Designing a minibinder against a Stappiaceae protoglobin domain

Our target was a protoglobin domain-containing protein from the bacterial family Stappiaceae, and the sequence shown may be just one domain of it.

Target sequence: MDFHHIQSSIAAQKIGLFEICAEDMLFARKAWRYIYPYSETALSDFYENDFVKKLTGQLPNYSKLILVGKQINYWNNIFSHGFDETYINDAIRIINVHQKLGISLSDYITSYAIMLQEFEDVLRNERANDLCLAENLSGLRKVFFVDISIVCSLYTDVKPRPL

Starting minibinder, 66 residues: SKAEELKNELKKGNLKKGIEVIKGLSKEQLKKTAADTALKMYDELPDDEFEKAYMNMKKVYAEVLK

Co-folded model of the target and the binder:
């Protein structure tokens, strides 16, 4: 069983559990389109958060500018192509870095919550009067939690058991 | 198609006609038509028109599912 087949199966399982439909992806892509022009500032604020700085302080050759660029590319791929082969490869690289630094899964998930709040704040500030703001927020959150759930599955040293 | 017909009525704001398009559809047909219509509106309409038409679709579905 090849690596990409296994990772695609995990993504499909999580998408099913969250009941992600075509409409959710439409609103998620729309939300990201609105967030994208502000994404450098939002992600810069994310990396300046005191909790996040504690984690990045362990990185050799830390560069906020480089990490912001990598985050934008990561999210662009998800919102443009979904949870594809590029996504899986990138997620595994990111997980490996976090594991080498000894960053706990709990701290990793806390960082996700902080980042999601930054992106939601962009929508609330810039798109407050949109008729579909609730749908955009919902789609964005669903994509975030699918990503979080996949990362948790790959990150956690869970003993596999056949069902 | 039901989705094309519904899209056209929702663009115009014709809620009564929109209800007529989908009245009597099964639960599964209603779900498929909603998804297909949303995709058509997303592909064809500017953002502001899409949002108004989508809200019209929610109103039509709320009435049909009453």
């Amino acid at each position: 069983m090849d690596f990409h087949h296994i990772q695609s199966s995990i993504a499909a399982q999580k998408i099913g559990l969250f009941e992600i439909c075509a409409e959710d992806m439409l609103f998620a892509r729309k939300a990201w389109r609105y967030i994208y022009p502000y994404s450098e500032t939002a992600l810069s604020d994310f990396y300046e958060n005191d909790f996040v700085k504690k984690l990045t302080g362990q990185l050799p050759n830390y560069s906020k500018l480089i990490l912001v660029g990598k985050q934008i590319n990561y999210w662009n791929n998800i919102f443009s192509h979904g949870f594809d082969e590029t996504y899986i490869n990138d997620a595994i690289r990111i997980i490996n870095v976090h594991q080498k630094l000894g960053i706990s899964l709990s701290d990793y998930i806390t960082s996700y919550a902080i980042m999601l709040q930054e992106f939601e704040d962009v929508l609330r500030n810039e798109r407050a009067n949109d008729l579909c703001l609730a749908e955009n927020l919902s789609g964005l959150r669903k994509v975030f939690f699918v990503d979080i759930s996949i990362v948790c599955s790959l990150y956690t040293d869970v003993k596999p058991r056949p069902l | 198609s039901k989705a094309e017909e519904l899209k056209n009525e929702l663009k115009k704001g014709n809620l009564k006609k929109g209800i007529e398009v989908i009245k009597g559809l099964s639960k599964e047909q209603l779900k498929k038509t909603a998804a297909d219509t949303a995709l058509k509106m997303y592909d064809e309409l500017p953002d502001d028109e899409f949002e108004k038409a989508y809200m019209n679709m929610k109103k039509v579905y709320a009435e049909v599912l009453k």

The site on the target combined a helical stretch from A22 to Y34 with loop residues R127, D130, L131 and C132 and the nearby helical residue E135. All structures and outcomes here were computed, with each effect resting on a model's assessment of the interface and none on measurement. A script chose the binder substitutions, making each variant from the running best. At the outset, the model could not place the binder on the target with confidence.

1. We began with V21->T in the binder's second helix, where the valine had no contacts we could trust. The variant was a poorer predicted binder than the starting design, which we kept. Its placement was also uncertain, so contacts could not explain the drop.

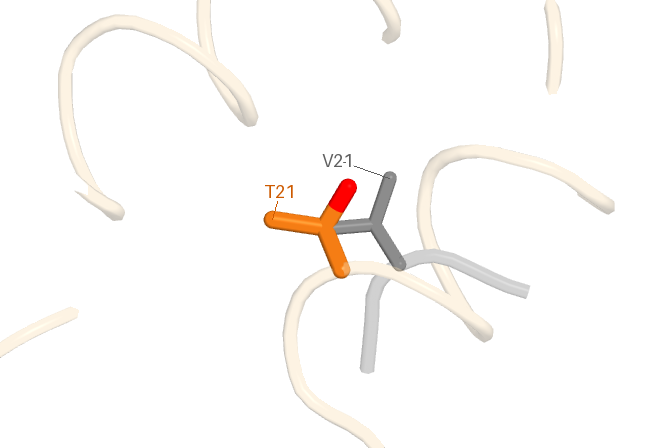
V21->T, with no target residue near enough to draw; in the close-ups, old side chains are gray, new ones orange and target residues blue. These views use one predicted model apiece and draw its polar contacts as dashes; some don't hold up in repeat predictions, and the text doesn't count them.

2. Next came L39->Q in the third helix, again at a residue with no reliable contacts. This gave a better predicted binder, which became the running best. The binder now had a credible pose, with Q39 grazing the target's L26 and R29. A polar amide may have suited this partly charged edge better than leucine, though such light contact explained little.

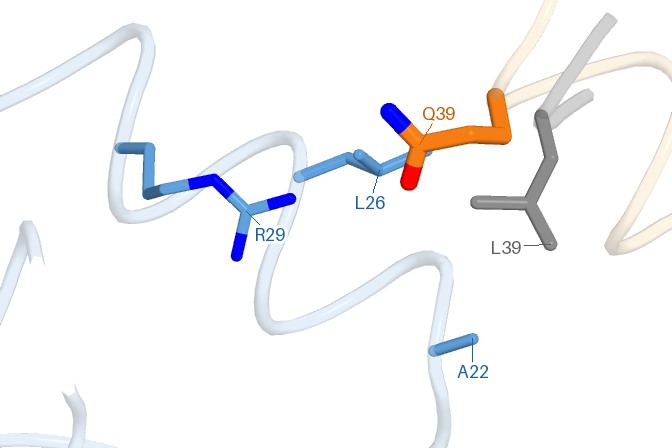
L39->Q beside target A22, L26 and R29.

3. Q39->D replaced that glutamine, which brushed target L26 and R29, with a shorter, acidic side chain. The result was a far poorer predicted binder, with no dependable pose. An acid near an arginine might have looked attractive, but perhaps the interface at this stage was too fragile to tolerate the change.

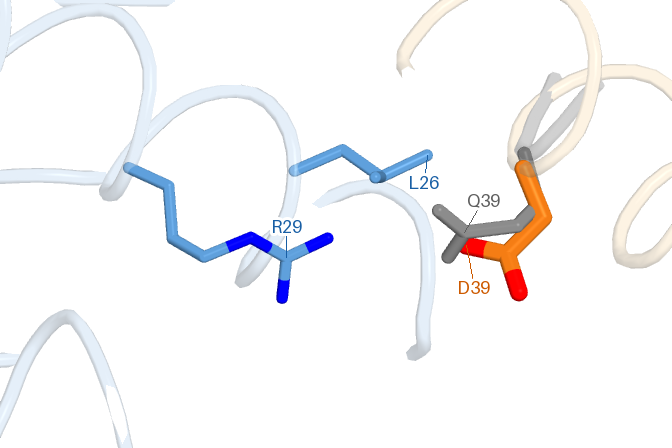
Q39->D with target L26 and R29.

4. In the fourth helix we tried E51->Y. The glutamate lay against target K30, D130, L131 and C132, forming a salt bridge with K30 and hydrogen bonds to the backbone of L131 and C132, though it sat near the like charge of D130. The variant was a much poorer predicted binder and could not be placed reliably. A bulky ring probably fitted badly against the loop and could not reproduce those polar contacts.

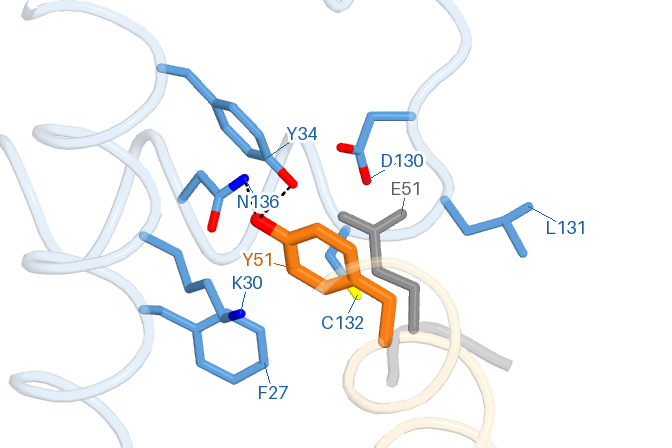
E51->Y among target K30, D130, L131 and C132.

5. Q39->N and E51->M came together, shortening the amide near target L26 and R29 and replacing the glutamate between K30 and the loop. This too was a far poorer predicted binder, its pose uncertain. Methionine lacked the glutamate's charge and hydrogen-bonding ability, a plausible cause, but the asparagine could also have contributed.

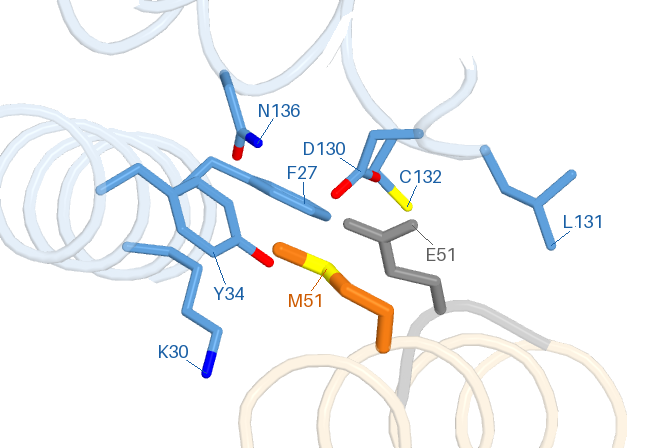
E51->M near target K30, D130, L131 and C132.

6. M55->L changed a fourth-helix residue that rested on target C132. We got a poorer predicted binder. Leucine touched both L131 and C132, and the binder's Y54 gained packing on target E23, but the binder's E51 lost its packing on D130 and its hydrogen bond to the C132 backbone. The branched side chain may have nudged the helix out of its fit with the loop.

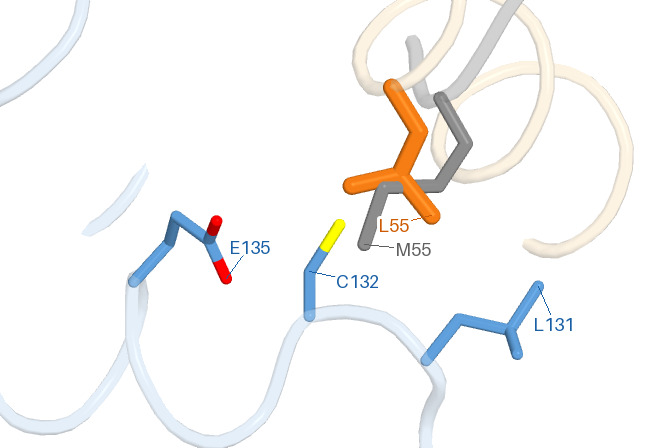
M55->L facing target L131, C132 and E135.

7. K58->S, further along that helix, replaced a lysine that formed a salt bridge with target E135. The variant was a far poorer predicted binder, and the model no longer settled on a pose. Serine had neither the reach nor the charge for that pairing, which suggested that the bridge helped anchor the binder.

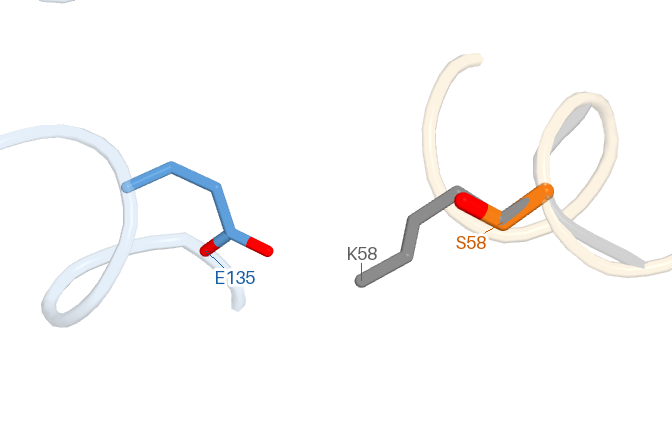
K58->S and target E135, with the variant overlaid on the earlier design's pose.

8. K52->E reversed the charge of a binder residue that only skimmed target L131. It made a poorer predicted binder. The glutamate skimmed L131 just as the lysine had, so direct contacts gave no explanation, although extra negative charge near the target's acidic D130 and E135 may have been unfavorable.

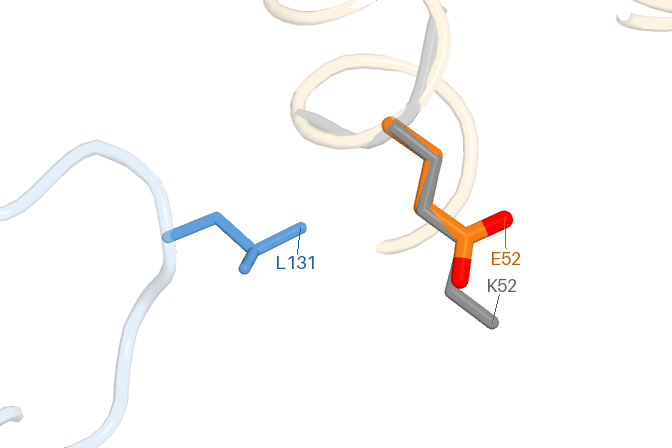
K52->E next to target L131.

9. We then combined A35->I, at a third-helix alanine in faint contact with target A22 and E23, and M55->A, at the methionine resting on C132. Together they produced a much poorer predicted binder with no trustworthy placement. Isoleucine may have crowded the target helix, or alanine may have left a gap at the loop; the pair could not tell us which.

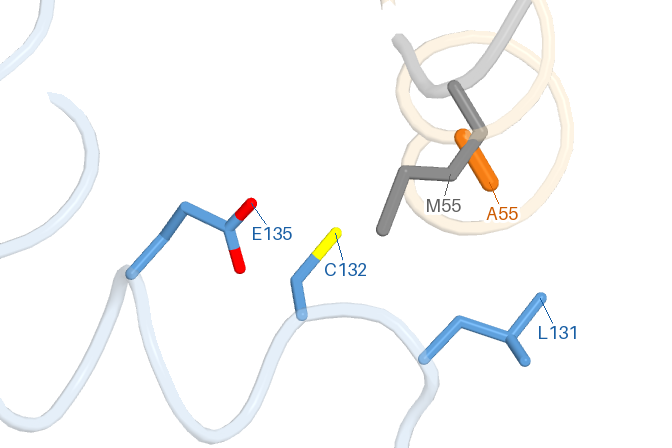
M55->A with target L131, C132 and E135.

10. A38->Y and K52->L changed two lightly engaged binder residues, the alanine near target E23 and L26 and the lysine near L131. The variant was a far poorer predicted binder, and its pose was unresolved. Tyrosine might have been too large for the space between the helices, but losing the lysine could have mattered as well.

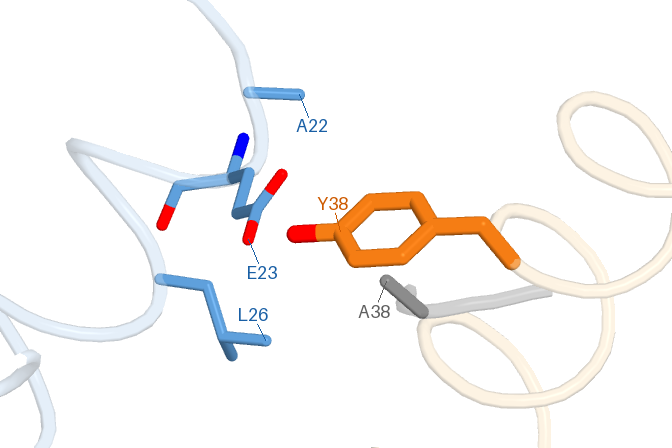
A38->Y beside target A22, E23 and L26.

11. The next pair was A34->R and E51->S. The binder's A34 only just reached target E23, while its E51 bridged to K30 and bonded to the loop backbone, close to D130. This was a far better predicted binder, and both substitutions entered the running best. R34 lay against E23 and formed a salt bridge with it, while S51 hydrogen-bonded to D130 and packed on C132. The binder's Y54 gained a hydrogen bond to E23 and packing on C132, though its D47 lost packing on K30. Adding a charge pair and removing a repulsion could both have helped, and neither substitution was tested alone.

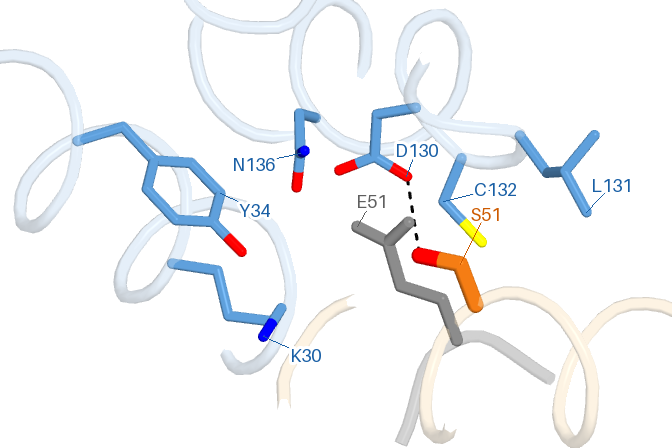
E51->S among target K30, D130, L131 and C132.

12. A38->I enlarged a binder alanine that by now sat against target E23. The variant was about as good a predicted binder, and the running best stood. Isoleucine reached L26 as well as E23, and the binder's Y54 gained contact with target E135, but its R34 lost packing on E23. The gains and the loss may have cancelled.

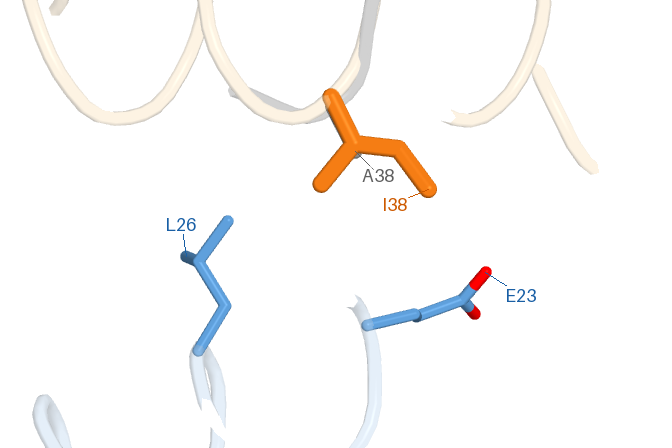
A38->I against target E23 and L26.

13. D47->R and Y54->M both fell in the fourth helix. The aspartate formed salt bridges with target K30 and R33, and both touched and hydrogen-bonded to target Y34. The tyrosine hydrogen-bonded to E23 and lay against E23, F27 and C132. Changing them gave a far poorer predicted binder that the model could not position confidently. Arginine would have faced like charges, and methionine lacked the ring and hydroxyl, so either could have been responsible.

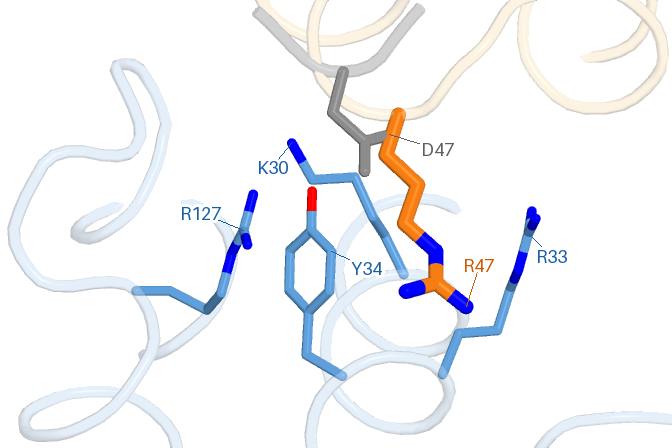
D47->R with target K30, R33, Y34 and R127.

14. Q39->D returned, now in the design carrying R34 and S51, where the glutamine still brushed target L26 and R29. This time the variant was a comparable predicted binder, and we kept the glutamine. Aspartate grazed only L26 and made no salt bridge with R29. The contrast with variant 3 suggested that better anchoring elsewhere had made this position more forgiving.

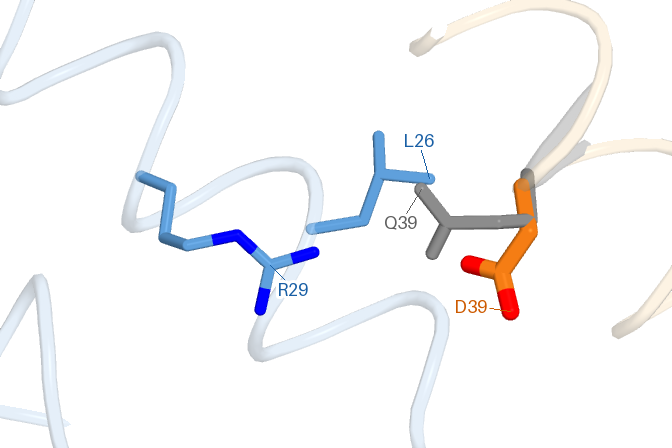
Q39->D near target L26 and R29.

15. F50->Q replaced a fourth-helix ring that nestled against target L26, F27 and K30. A poorer predicted binder resulted. Glutamine hydrogen-bonded to K30 but gave up the ring's packing. The binder's D47 also lost its salt bridge with K30, while its Y54 gained contact with E135. A new hydrogen bond apparently did not make up for uncovering a hydrophobic patch and losing a charge pair.

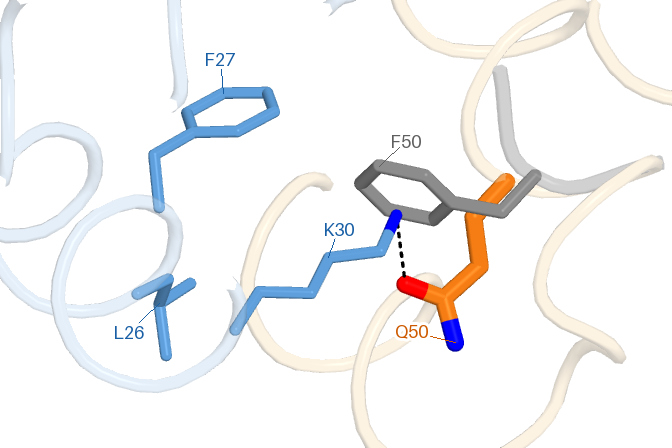
F50->Q facing target L26, F27 and K30.

16. A38->E and S51->F changed the alanine against target E23 and the serine that bonded to D130 and touched C132. The variant was a much poorer predicted binder, without a reliable pose. Glutamate may have been repelled by E23, while phenylalanine, like tyrosine earlier, may have been too bulky for the loop. We could not separate those effects.

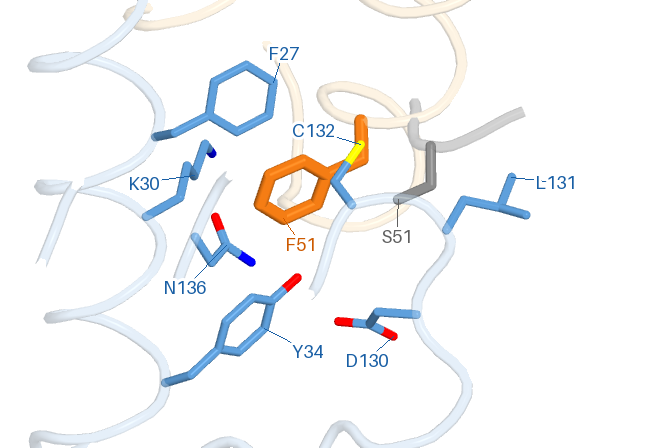
S51->F among target K30, D130, L131 and C132.

17. Y42->D exchanged a third-helix ring, which lay on target L26 and K30, for a small acid. It yielded a better predicted binder and became the running best. D42 stayed against K30 and formed salt bridges with K30 and R33. The binder's Q39 also settled onto L26 and hydrogen-bonded to R29. Matching this basic patch with a negative charge was probably worth more than the aromatic packing.

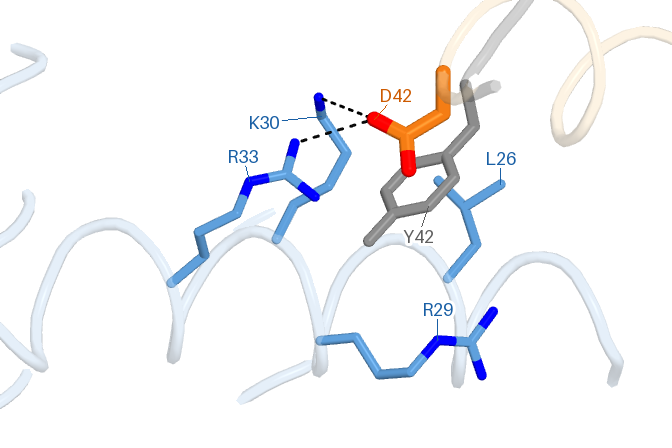
Y42->D with target L26, R29, K30 and R33.

18. R34->F and Q39->H replaced the binder's arginine paired with target E23 and its glutamine engaging L26 and R29. This was a poorer predicted binder. F34 still touched E23 and H39 lay against A22 and L26, but the salt bridge to E23 and the hydrogen bond to R29 were gone. So were the binder's D42 bridge to R33 and Y54 hydrogen bond to E23. Packing seemed an inadequate replacement for these polar links, though neither substitution could be singled out.

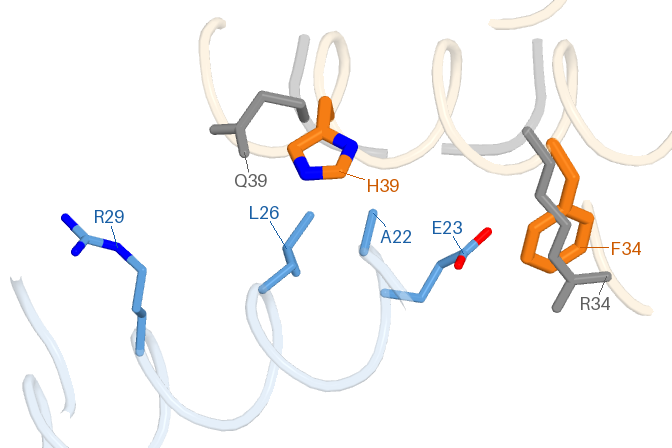
R34->F and Q39->H along target A22, E23, L26 and R29.

19. D42->F and K52->M replaced the aspartate bridging to target K30 and R33 and the lysine skimming L131. The outcome was a far poorer predicted binder. F42 lay across L26, R29 and K30, and M52 still only skimmed L131. The binder's A38 and Y54 gained packing on E23, but its Q39 lost hold of L26 and R29. Losing the salt bridges was a likely cause, although the methionine may have added to the drop.

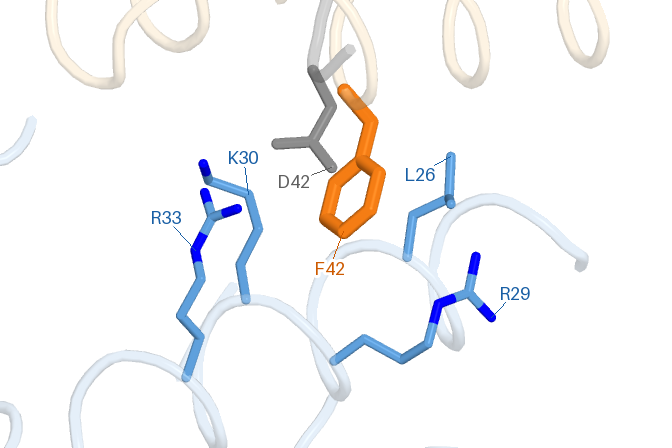
D42->F beside target L26, R29, K30 and R33.

The best design overall was variant 17, carrying A34->R, L39->Q, Y42->D and E51->S. It was a far better predicted binder than the start, with a confidently modelled interface.

Final sequence: SKAEELKNELKKGNLKKGIEVIKGLSKEQLKKTRADTAQKMDDELPDDEFSKAYMNMKKVYAEVLK

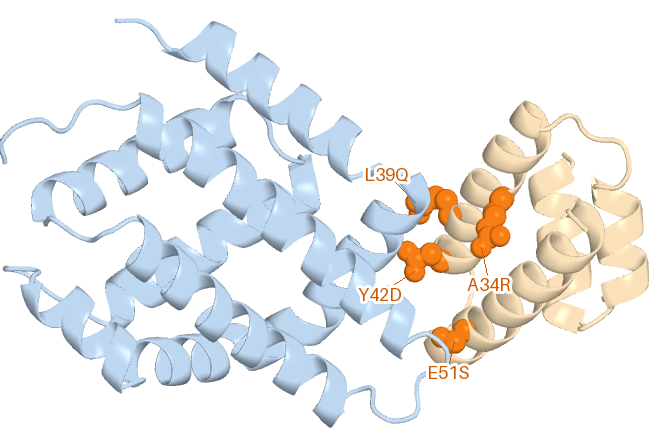
The final complex, with the target in pale blue, the binder in pale orange and side chains that differ from the start as orange spheres.

So what did this target want? The predictions favored matched charges around a hydrophobic center, presented by the binder's third and fourth helices. Acids at binder positions 42 and 47 met the target's K30 and R33, with D47 also bonding to target Y34. Positive side chains at binder positions 34 and 58 met target E23 and E135. Between them, the binder's F50 covered L26, F27 and K30, while its Y54 lay on F27, C132 and E135 and offered a hydroxyl to E23.

At the target loop, the favored design had a small polar serine at binder position 51 for D130 and a flexible methionine at 55 for L131 and C132. Glutamine at 39 engaged L26 and R29. The evidence for R34, D47, S51 and Y54 came from modelled contacts and paired substitutions, so their individual importance remained less certain.

The predictions argued against bulky or hydrophobic side chains at binder position 51, against trading the charge pairs for extra packing, and against giving up the ring at 50. Every variant that replaced the binder's K52 also fared worse, despite its slight contact, and extra bulk at 38 brought no gain.